Engineer: What is the target here?

Analyst: It is an addiction module antitoxin from Bacteria, and the sequence shown may be one domain of it. In such modules, the antitoxin holds a paired toxin in check. All the structures and outcomes discussed here are computed predictions, not measurements.

Engineer: These are the two starting sequences, the binder being a nanobody. Residues are numbered sequentially along each chain as shown.

Target: MPYDLRVDRQVIKDVGHLDPKIFRQVVTRILELGQNPRPHDSEELKAYRDPKVPGRKGFRADQGEYRVLYTVDEARKVVIVFRVAHRHEVYRVT
Starting binder: DVQLVESGGGSVQAGGSLRLSCAASGKTRVLGYMGWFRQAPGKEREGVAAGFRFTGSTYYADSVKGRFTVSLDNAENTVYLQMNSLKPEDTALYYCAATLLFRRSALAPEEYDYWGQGTQVTVSS

Predicted structure:
Amino acid sequence: MPYDLRVDRQVIKDVGHLDPKIFRQVVTRILELGQNPRPHDSEELKAYRDPKVPGRKGFRADQGEYRVLYTVDEARKVVIVFRVAHRHEVYRVT
Amino acid sequence: DVQLVESGGGSVQAGGSLRLSCAASGKTRVLGYMGWFRQAPGKEREGVAAGFRFTGSTYYADSVKGRFTVSLDNAENTVYLQMNSLKPEDTALYYCAATLLFRRSALAPEEYDYWGQGTQVTVSS
């Protein structure tokens, strides 16, 4: 059962400046998360603390040099992307 | 920012056809859904048809399925609505609209971020 996809407003800014090829790859990766929210290469963000739902886990999926940071609302079947960041900058956003 | 400009509206006899076009300009890369809404006098704005730019998926209101076709030209950032077998109840002001990236509903007007000015479609009996 596919999950709905949502993005936080910051993600519009995060992806709006990407090179077009990288943009398409990141969007494709996000679409794949809607089909499978926990691909085998995703990682839990151990330090993540969800500002709205205590205890909700954060995850990371990679696309080239970029990282898609997201949570999963299992009750509503929604993947919520909250950041897209270069791998060298991911510590600033988690 | 994003601007949407509709064209193609007009008057036609029942049973006729019209084709609407809507061109987007500005920061169009982040647009996900592009679609068509309509509002008749005294009624609420309703979703008609929409396309999703990232997958090519299309969505239709039940009242127009089989008669209307939405299509996207992503290279030109344009959405079209081919309206066949028009009925007087299709008379309305038709709006082009677009979303940022992903939304849950393709045909819910409250989900849409950008709107055109509207183009009138009038179908006489």

Engineer: What does the site on the target look like?

Analyst: It has two parts. Target helices offer a greasy surface that includes V11, I12, V15, F23, V27 and L31. Beside it, the strand residues D4, L5, R6 and V7 mix charge with hydrophobic side chains and expose backbone groups. In the starting model, binder R29 and V30 in CDR1 and F54 and T55 in CDR2 meet the helices. In CDR3, L100 packs on I12, L101 and F102 span both parts, and R104 pairs with target D4.

Engineer: The first variant is R29N + L101F. It shortens a charged CDR1 side chain and puts an aromatic ring in CDR3. How does it compare with the starting design?

Analyst: Predicted affinity decreases sharply, so the starting design remains the incumbent. R29's side chain hydrogen-bonds to the backbone of target L18 and packs on F23; N29 reaches only G16. L101 packs on V7, I12 and F23, while F101 moves to I12, V15, V27 and I30. Neighbouring F102 loses L5, I30 and L31. A likely reason is that the bulkier ring at 101 displaces F102, though the loss at 29 may matter as much.

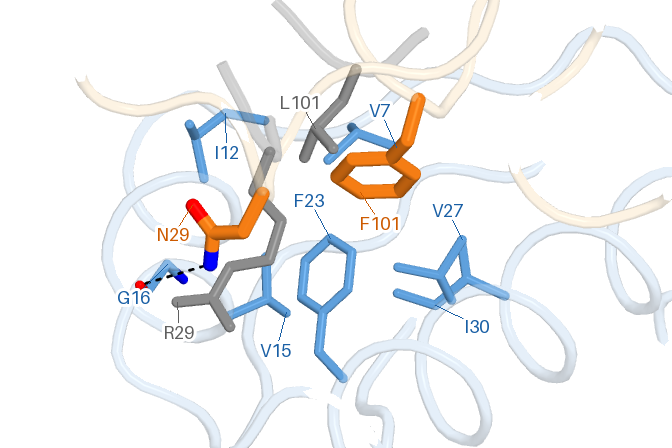
R29N and L101F near target residues V7, I12, V15, G16, F23, V27 and I30, with the old side chains gray, the new ones orange and the target's residues blue. Throughout, dashed lines are the polar contacts of just the one model drawn; only those that persist from model to model count as bonds in the text.

Engineer: Next is F54S + L101I + R104K. One mutation removes a ring, one reshapes a leucine and one keeps a positive charge.

Analyst: This variant is predicted to bind far worse, and the incumbent stands. F54 had packed on target F23 and V27, L101 on V7, I12 and F23, and R104 had formed a salt bridge with D4. The model finds no dependable placement for the new side chains. Serine is small and polar, so it probably cannot replace a ring against F23 and V27, but the three effects cannot be separated.

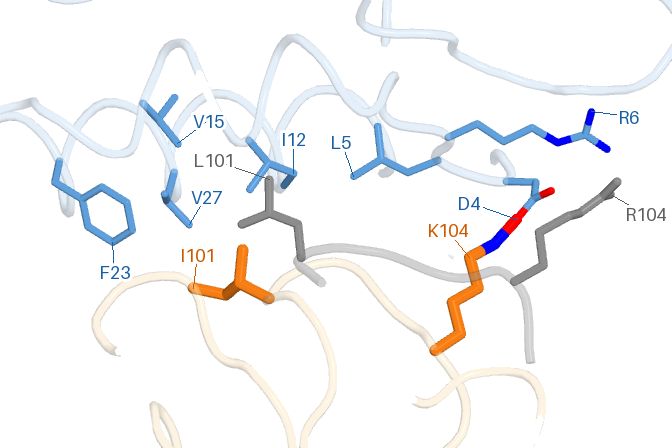
L101I and R104K beside target residues D4, L5, R6, I12, V15, F23 and V27.

Engineer: What about R29F + E111D, which swaps charge for an aromatic ring in CDR1 and shortens an acid in CDR3?

Analyst: It is predicted to impair binding severely, so neither mutation is kept. E111 has no steady target contact in this incumbent, whereas R29 holds the L18 backbone and packs on F23. Phenylalanine could still offer grease to F23, but its side chain cannot hydrogen-bond to that backbone, which may be the cost. The variant's own pose is too uncertain to confirm this.

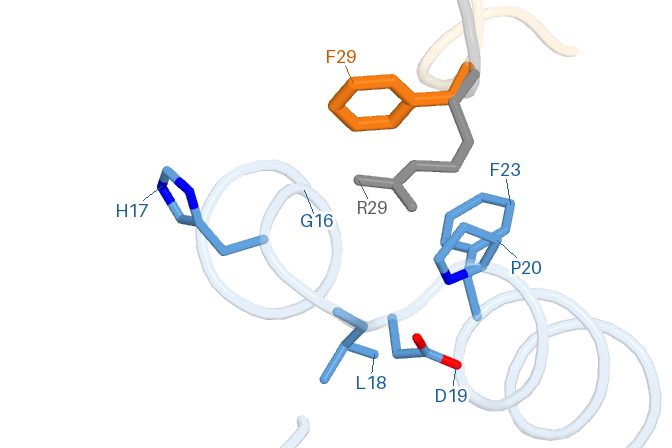
R29F, with the variant laid onto the earlier design's pose, near target residues G16, H17, L18, D19, P20 and F23.

Engineer: Now V30L + F54Y + F102Y: a longer aliphatic side chain in CDR1, and a hydroxyl added to one ring in CDR2 and one in CDR3.

Analyst: Predicted affinity increases, and all three mutations carry forward in a new incumbent. V30 touched only I12; L30 packs on V11, I12, V15 and F23. Y54 trades F23 for L31 while keeping V27. The pose shifts, and Y102 leaves V7, I30 and L31 to pack on M1, Y3 and L5, with its side chain hydrogen-bonding to the backbone of M1. Backbone also pairs with backbone at L5. L101 loses I12, but L100 gains V7. Leucine's extra length and tyrosine's polar hydroxyl plausibly suit these new surroundings, although no single mutation can claim the gain.

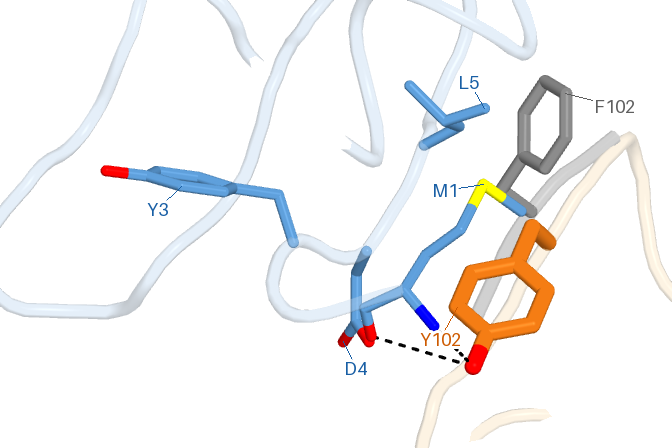
F102Y, with the old binder laid onto the new pose, near target residues M1, Y3, D4 and L5.

Engineer: From there, L30H + F52I + Y54W puts a polar ring at 30, an aliphatic side chain at 52 and a larger ring at 54.

Analyst: The variant is predicted to bind far worse than the new incumbent, which stays. L30 sits among V11, I12, V15 and F23, and Y54 packs on V27 and L31; F52 has only marginal contact with L31. Histidine is more polar than leucine, a probable mismatch for that greasy pocket. No reliable pose shows what the other two mutations do.

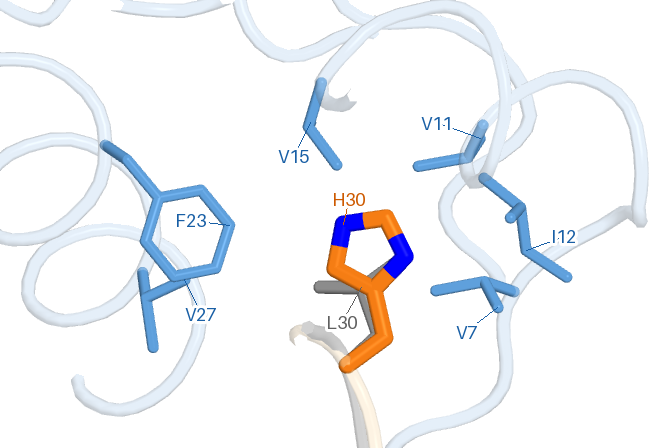
L30H, with the variant laid onto the earlier design's pose, near target residues V7, V11, I12, V15, F23 and V27.

Engineer: L100I + Y102V stays within CDR3, changing one aliphatic shape and replacing a tyrosine with a small aliphatic residue.

Analyst: Predicted affinity falls steeply, leaving the incumbent unchanged. L100 packs on V7 and I12, while Y102 packs on M1, Y3 and L5 and bonds to the M1 backbone. Valine has neither ring nor hydroxyl, so it probably gives up much of that anchoring. Isoleucine's share of the damage is unknown, since the interface is not confidently modelled.

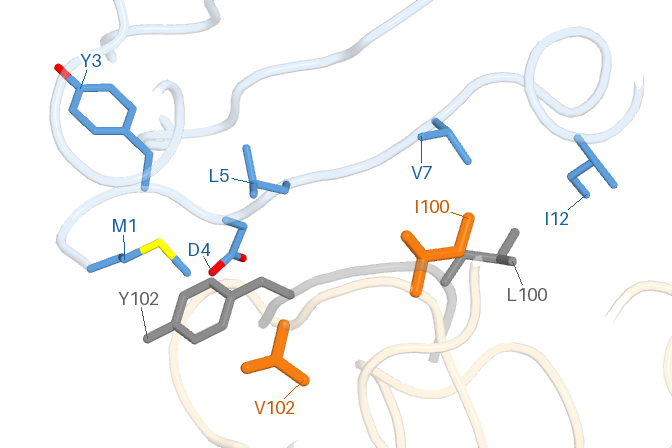
L100I and Y102V, with the variant laid onto the earlier design's pose, near target residues M1, Y3, D4, L5, V7 and I12.

Engineer: And L100A + L101I + R103Q, with one side chain cut back, one reshaped and one stripped of its charge?

Analyst: Binding is predicted to be much worse, and all three mutations are dropped. L100 contacts V7 and I12, and L101 contacts L5 and V7. R103's side chain hydrogen-bonds to the L5 backbone and packs on R6, despite the like charges there. Alanine offers less surface than leucine at 100, a plausible loss, but the predicted placement is too unsure to apportion blame.

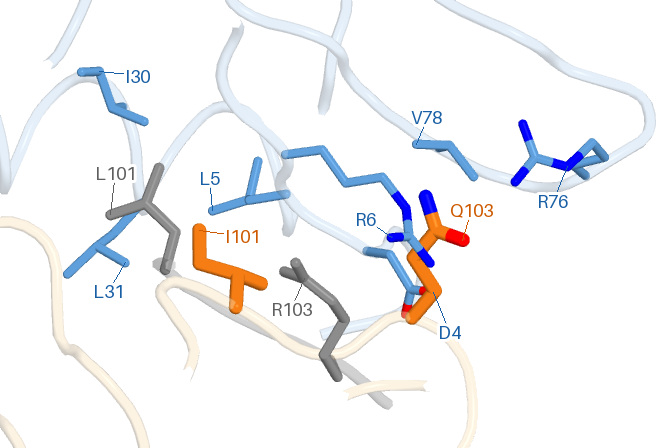
L101I and R103Q, with the variant laid onto the earlier design's pose, near target residues D4, L5, R6, I30, L31, R76 and V78.

Engineer: Y54I + L101E + R104I removes a ring, adds a negative charge and takes away a positive one.

Analyst: It is predicted to impair binding badly; the incumbent holds. R104 is a busy residue, with a salt bridge to D4, side-chain hydrogen bonds to the backbones of R76 and K77, and packing on P2, Y3, D4 and K77. Its own backbone also bonds to D4. Isoleucine cannot supply the charge or the side-chain hydrogen bonds, which likely hurts. L101's contacts with L5 and V7 and Y54's with V27 and L31 are also put at risk, without a clear pose to follow them.

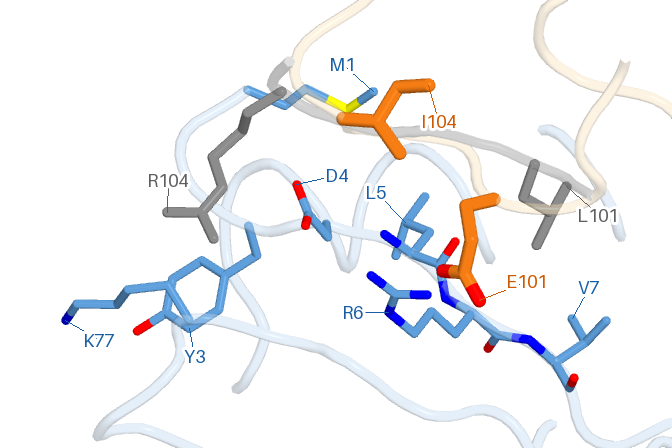
L101E and R104I, with the variant laid onto the earlier design's pose, near target residues M1, Y3, D4, L5, R6, V7 and K77.

Engineer: Next, Y102F + R103K + R104Y returns the starting ring at 102 and changes both neighbouring arginines.

Analyst: Predicted affinity decreases markedly, so Y102, R103 and R104 stay. This time the new contacts can be read. F102 swings to V7, I12, V27 and I30, giving up the M1 backbone; K103 has no steady contact; Y104 keeps only packing on D4. As the pose shifts, R29 loses its bond to the V15 backbone and L30 loses V11. Without its hydroxyl, the ring at 102 probably favours greasy surroundings, and the polar network near D4 goes with the move.

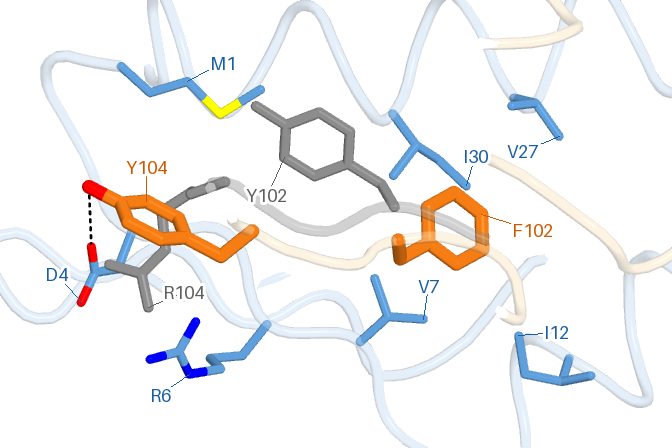
Y102F and R104Y, with the old binder laid onto the new pose, near target residues M1, D4, R6, V7, I12, V27 and I30.

Engineer: R29L + L30A + L100V touches two CDR1 positions and one in CDR3, all becoming or staying aliphatic.

Analyst: The variant is predicted to bind far worse, and nothing carries over. R29 now bonds to the backbones of V15, G16 and L18 and packs on G16 and F23. L30 covers V11, I12, V15 and F23, and L100 covers V7 and I12. Leucine at 29 loses the polar reach, while alanine and valine are smaller than the leucines they replace. Those losses could add up, but the model gives no firm arrangement.

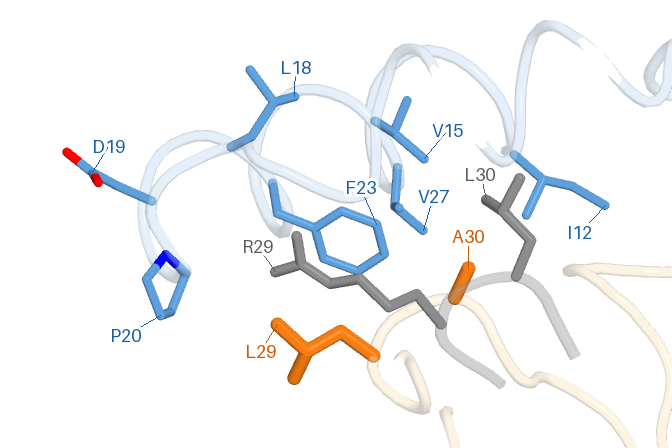
R29L and L30A near target residues I12, V15, L18, D19, P20, F23 and V27.

Engineer: Y54A + L100I is a smaller change: one ring removed, one leucine reshaped.

Analyst: Even so, predicted affinity drops a long way, and the incumbent is retained. Y54 had packed on V27 and L31, and L100 on V7 and I12. Alanine leaves little side chain to cover V27 and L31, the likelier source of trouble, though the reshaped 100 may contribute. The variant's contacts cannot be trusted.

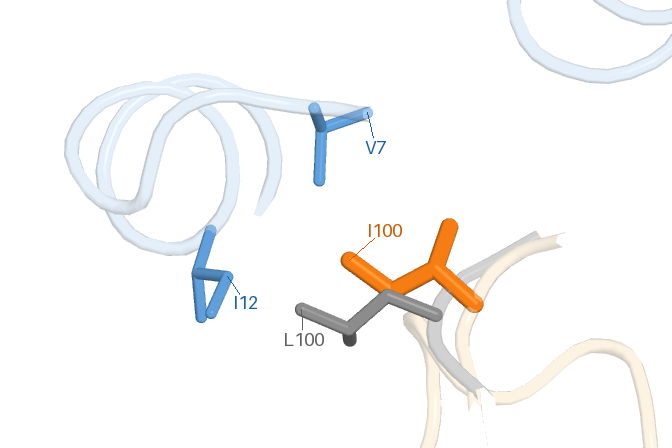
L100I, with the variant laid onto the earlier design's pose, near target residues V7 and I12.

Engineer: L30V + F52D restores the starting residue at 30 and puts an acid at 52.

Analyst: Binding is predicted to suffer heavily, so L30 and F52 remain. Valine is shorter than the leucine that packs on V11, I12, V15 and F23. F52 barely meets L31, yet aspartate would bring charge towards a hydrophobic residue. Either could matter; the uncertain pose does not say which.

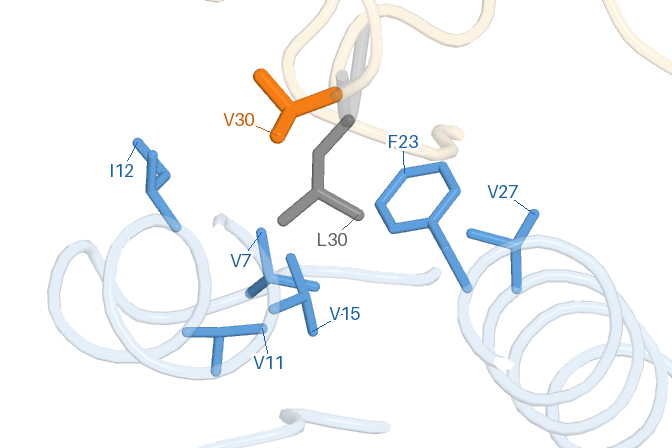
L30V near target residues V7, V11, I12, V15, F23 and V27.

Engineer: Y102F + R104Q again pairs the starting ring with a change at 104, this time to a neutral polar side chain, leaving R103 alone.

Analyst: It is predicted to bind far worse, and the incumbent persists. F102 again turns to V7, I12, V27 and I30, now with L31, and loses its M1 anchor. Q104 still hydrogen-bonds to the backbones of Y3 and L5 and packs on D4 and L5, but the salt bridge is gone. R29 and L30 again lose V15 backbone and V11 contacts respectively. Glutamine's lack of charge is a reasonable explanation at 104, alongside the missing hydroxyl at 102.

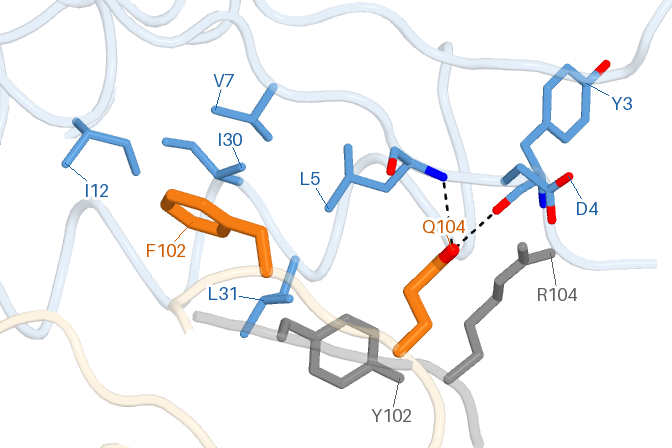
Y102F and R104Q, with the old binder laid onto the new pose, near target residues Y3, D4, L5, V7, I12, I30 and L31.

Engineer: How about L30F + R103Q + E111D: a ring at 30, a neutral side chain at 103 and a shorter acid at 111?

Analyst: Predicted affinity decreases severely, and the three originals stay. E111 now forms a salt bridge with R6, though it also lies close to like-charged D4. R103 bonds to the L5 backbone, and L30 fills the V11, I12, V15 and F23 pocket. Phenylalanine is hydrophobic but bulkier than leucine, so fit may be the problem there. With no settled pose, that remains a guess.

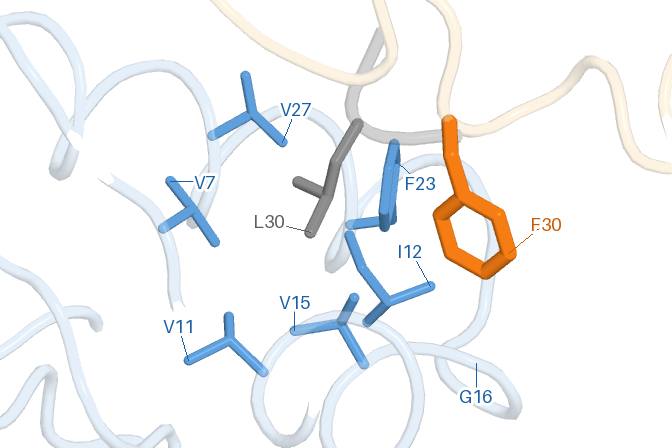
L30F near target residues V7, V11, I12, V15, G16, F23 and V27.

Engineer: R29P + L30F + R104S combines that ring with the loss of two arginines.

Analyst: It is predicted to impair binding greatly; the incumbent is untouched. R29's bonds to the V15, G16 and L18 backbones and R104's salt bridge with D4 both depend on side chains that proline and serine lack. Losing two positive charges is a plausible main cost, with the bulk at 30 a possible third. The modelled position is not dependable enough to rank them.

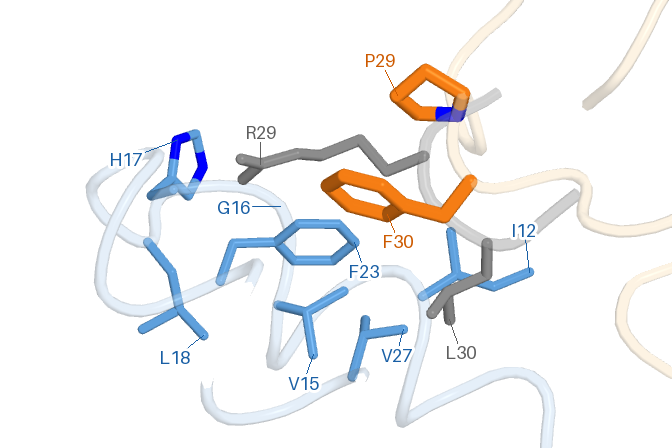
R29P and L30F, with the variant laid onto the earlier design's pose, near target residues I12, V15, G16, H17, L18, F23 and V27.

Engineer: R29F + L101I + Y102I leaves hydrophobic side chains at all three positions.

Analyst: Predicted affinity plunges, so the incumbent survives. R29 and Y102 both use polar groups to hold target backbone, at V15, G16 and L18 and at M1 respectively. Phenylalanine and isoleucine cannot do that with their side chains, a likely shared weakness. L101's packing on L5 and V7 may change too, but no clear interface is predicted.

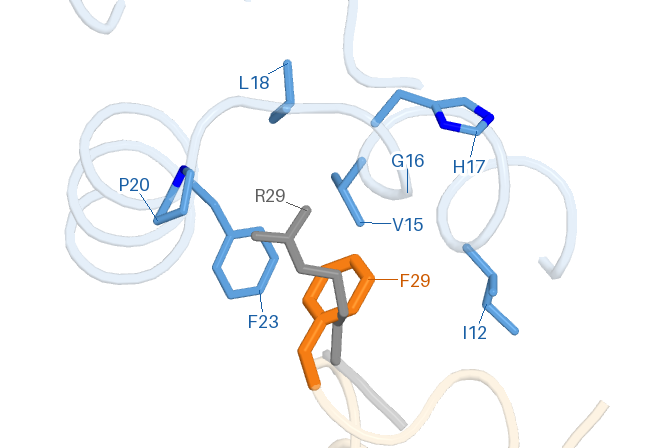
R29F, with the variant laid onto the earlier design's pose, near target residues I12, V15, G16, H17, L18, P20 and F23.

Engineer: Y54F + L101A removes a hydroxyl in CDR2 and most of a side chain in CDR3.

Analyst: This variant is predicted to bind better, and both mutations enter a new incumbent. On contacts alone that is surprising: F54 keeps V27 but loses L31, and A101 keeps L5 but loses V7. The one listed gain is Y102 packing on D4. Perhaps the smaller residue at 101 relieves crowding, but the contacts do not really explain the improvement, and the two mutations are not separated.

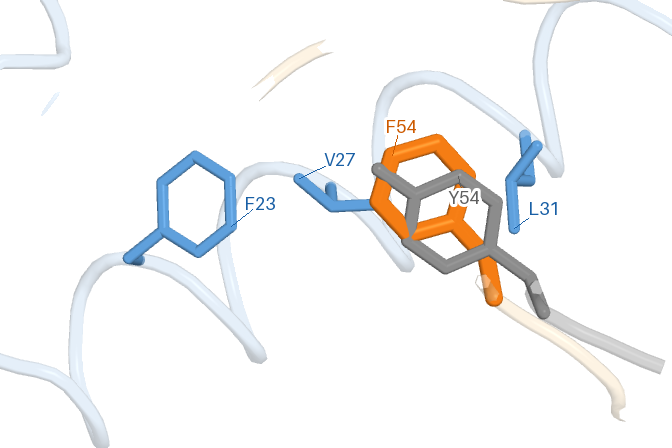
Y54F near target residues F23, V27 and L31.

Engineer: Against that design, what does R29P + R104N do?

Analyst: Predicted affinity collapses, and the incumbent is kept. R29 bonds to the V15 and L18 backbones and packs on G16 and F23. R104 bonds to the backbones of P2, R76 and K77 and pairs with D4. Both replacements remove a long, positively charged side chain, which probably weakens both ends of the interface, though the model offers no reliable pose.

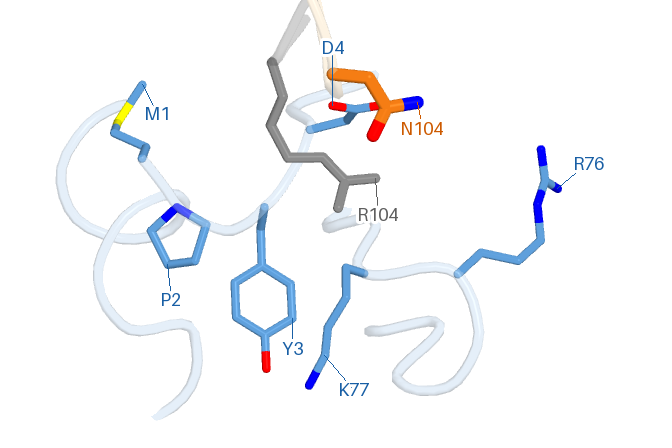
R104N, with the variant laid onto the earlier design's pose, near target residues M1, P2, Y3, D4, R76 and K77.

Engineer: Which design comes out best overall?

Analyst: The Y54F + L101A design does, and it is predicted to bind far better than the starting one. It differs from the start by V30L, L101A and F102Y, because position 54 has returned to phenylalanine.

Final binder: DVQLVESGGGSVQAGGSLRLSCAASGKTRLLGYMGWFRQAPGKEREGVAAGFRFTGSTYYADSVKGRFTVSLDNAENTVYLQMNSLKPEDTALYYCAATLAYRRSALAPEEYDYWGQGTQVTVSS

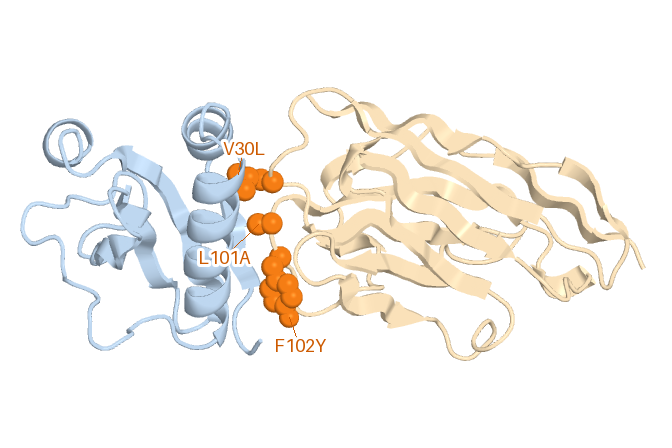
The whole final complex, with the target pale blue, the binder pale orange and the side chains that differ from the start as orange spheres.

Engineer: What, then, does this target want from a binder?

Analyst: The predictions favor a greasy centre held by polar anchors on both sides. Nearly every lesson keeps some doubt, since mutations always came in groups.

At 30, leucine suits the V11, I12, V15 and F23 pocket; histidine, alanine, valine and phenylalanine all appear in losing variants. At 100, leucine against V7 and I12 is the safe choice, as isoleucine, valine and alanine never appear in a winner. At 54, a phenylalanine or tyrosine ring works against V27, while serine, alanine, isoleucine and tryptophan come with losses. At 101, alanine is accepted beside L5, so large side chains seem unnecessary there, and glutamate is best avoided.

The anchors look demanding. Arginine at 29 holds the V15 and L18 backbones, and no replacement tried there succeeds. Arginine at 104 joins D4 to nearby backbone; even lysine, which keeps the charge, appears only in a losing variant. Keep arginine at 103 for the L5 backbone and tyrosine at 102 for M1. Glutamate at 111, paired with R6, and phenylalanine at 52, near L31, are also sensible to keep, though the evidence there is thinner. Above all, avoid trading these polar anchors for plain grease, or filling the helical pocket with polar or poorly fitting side chains.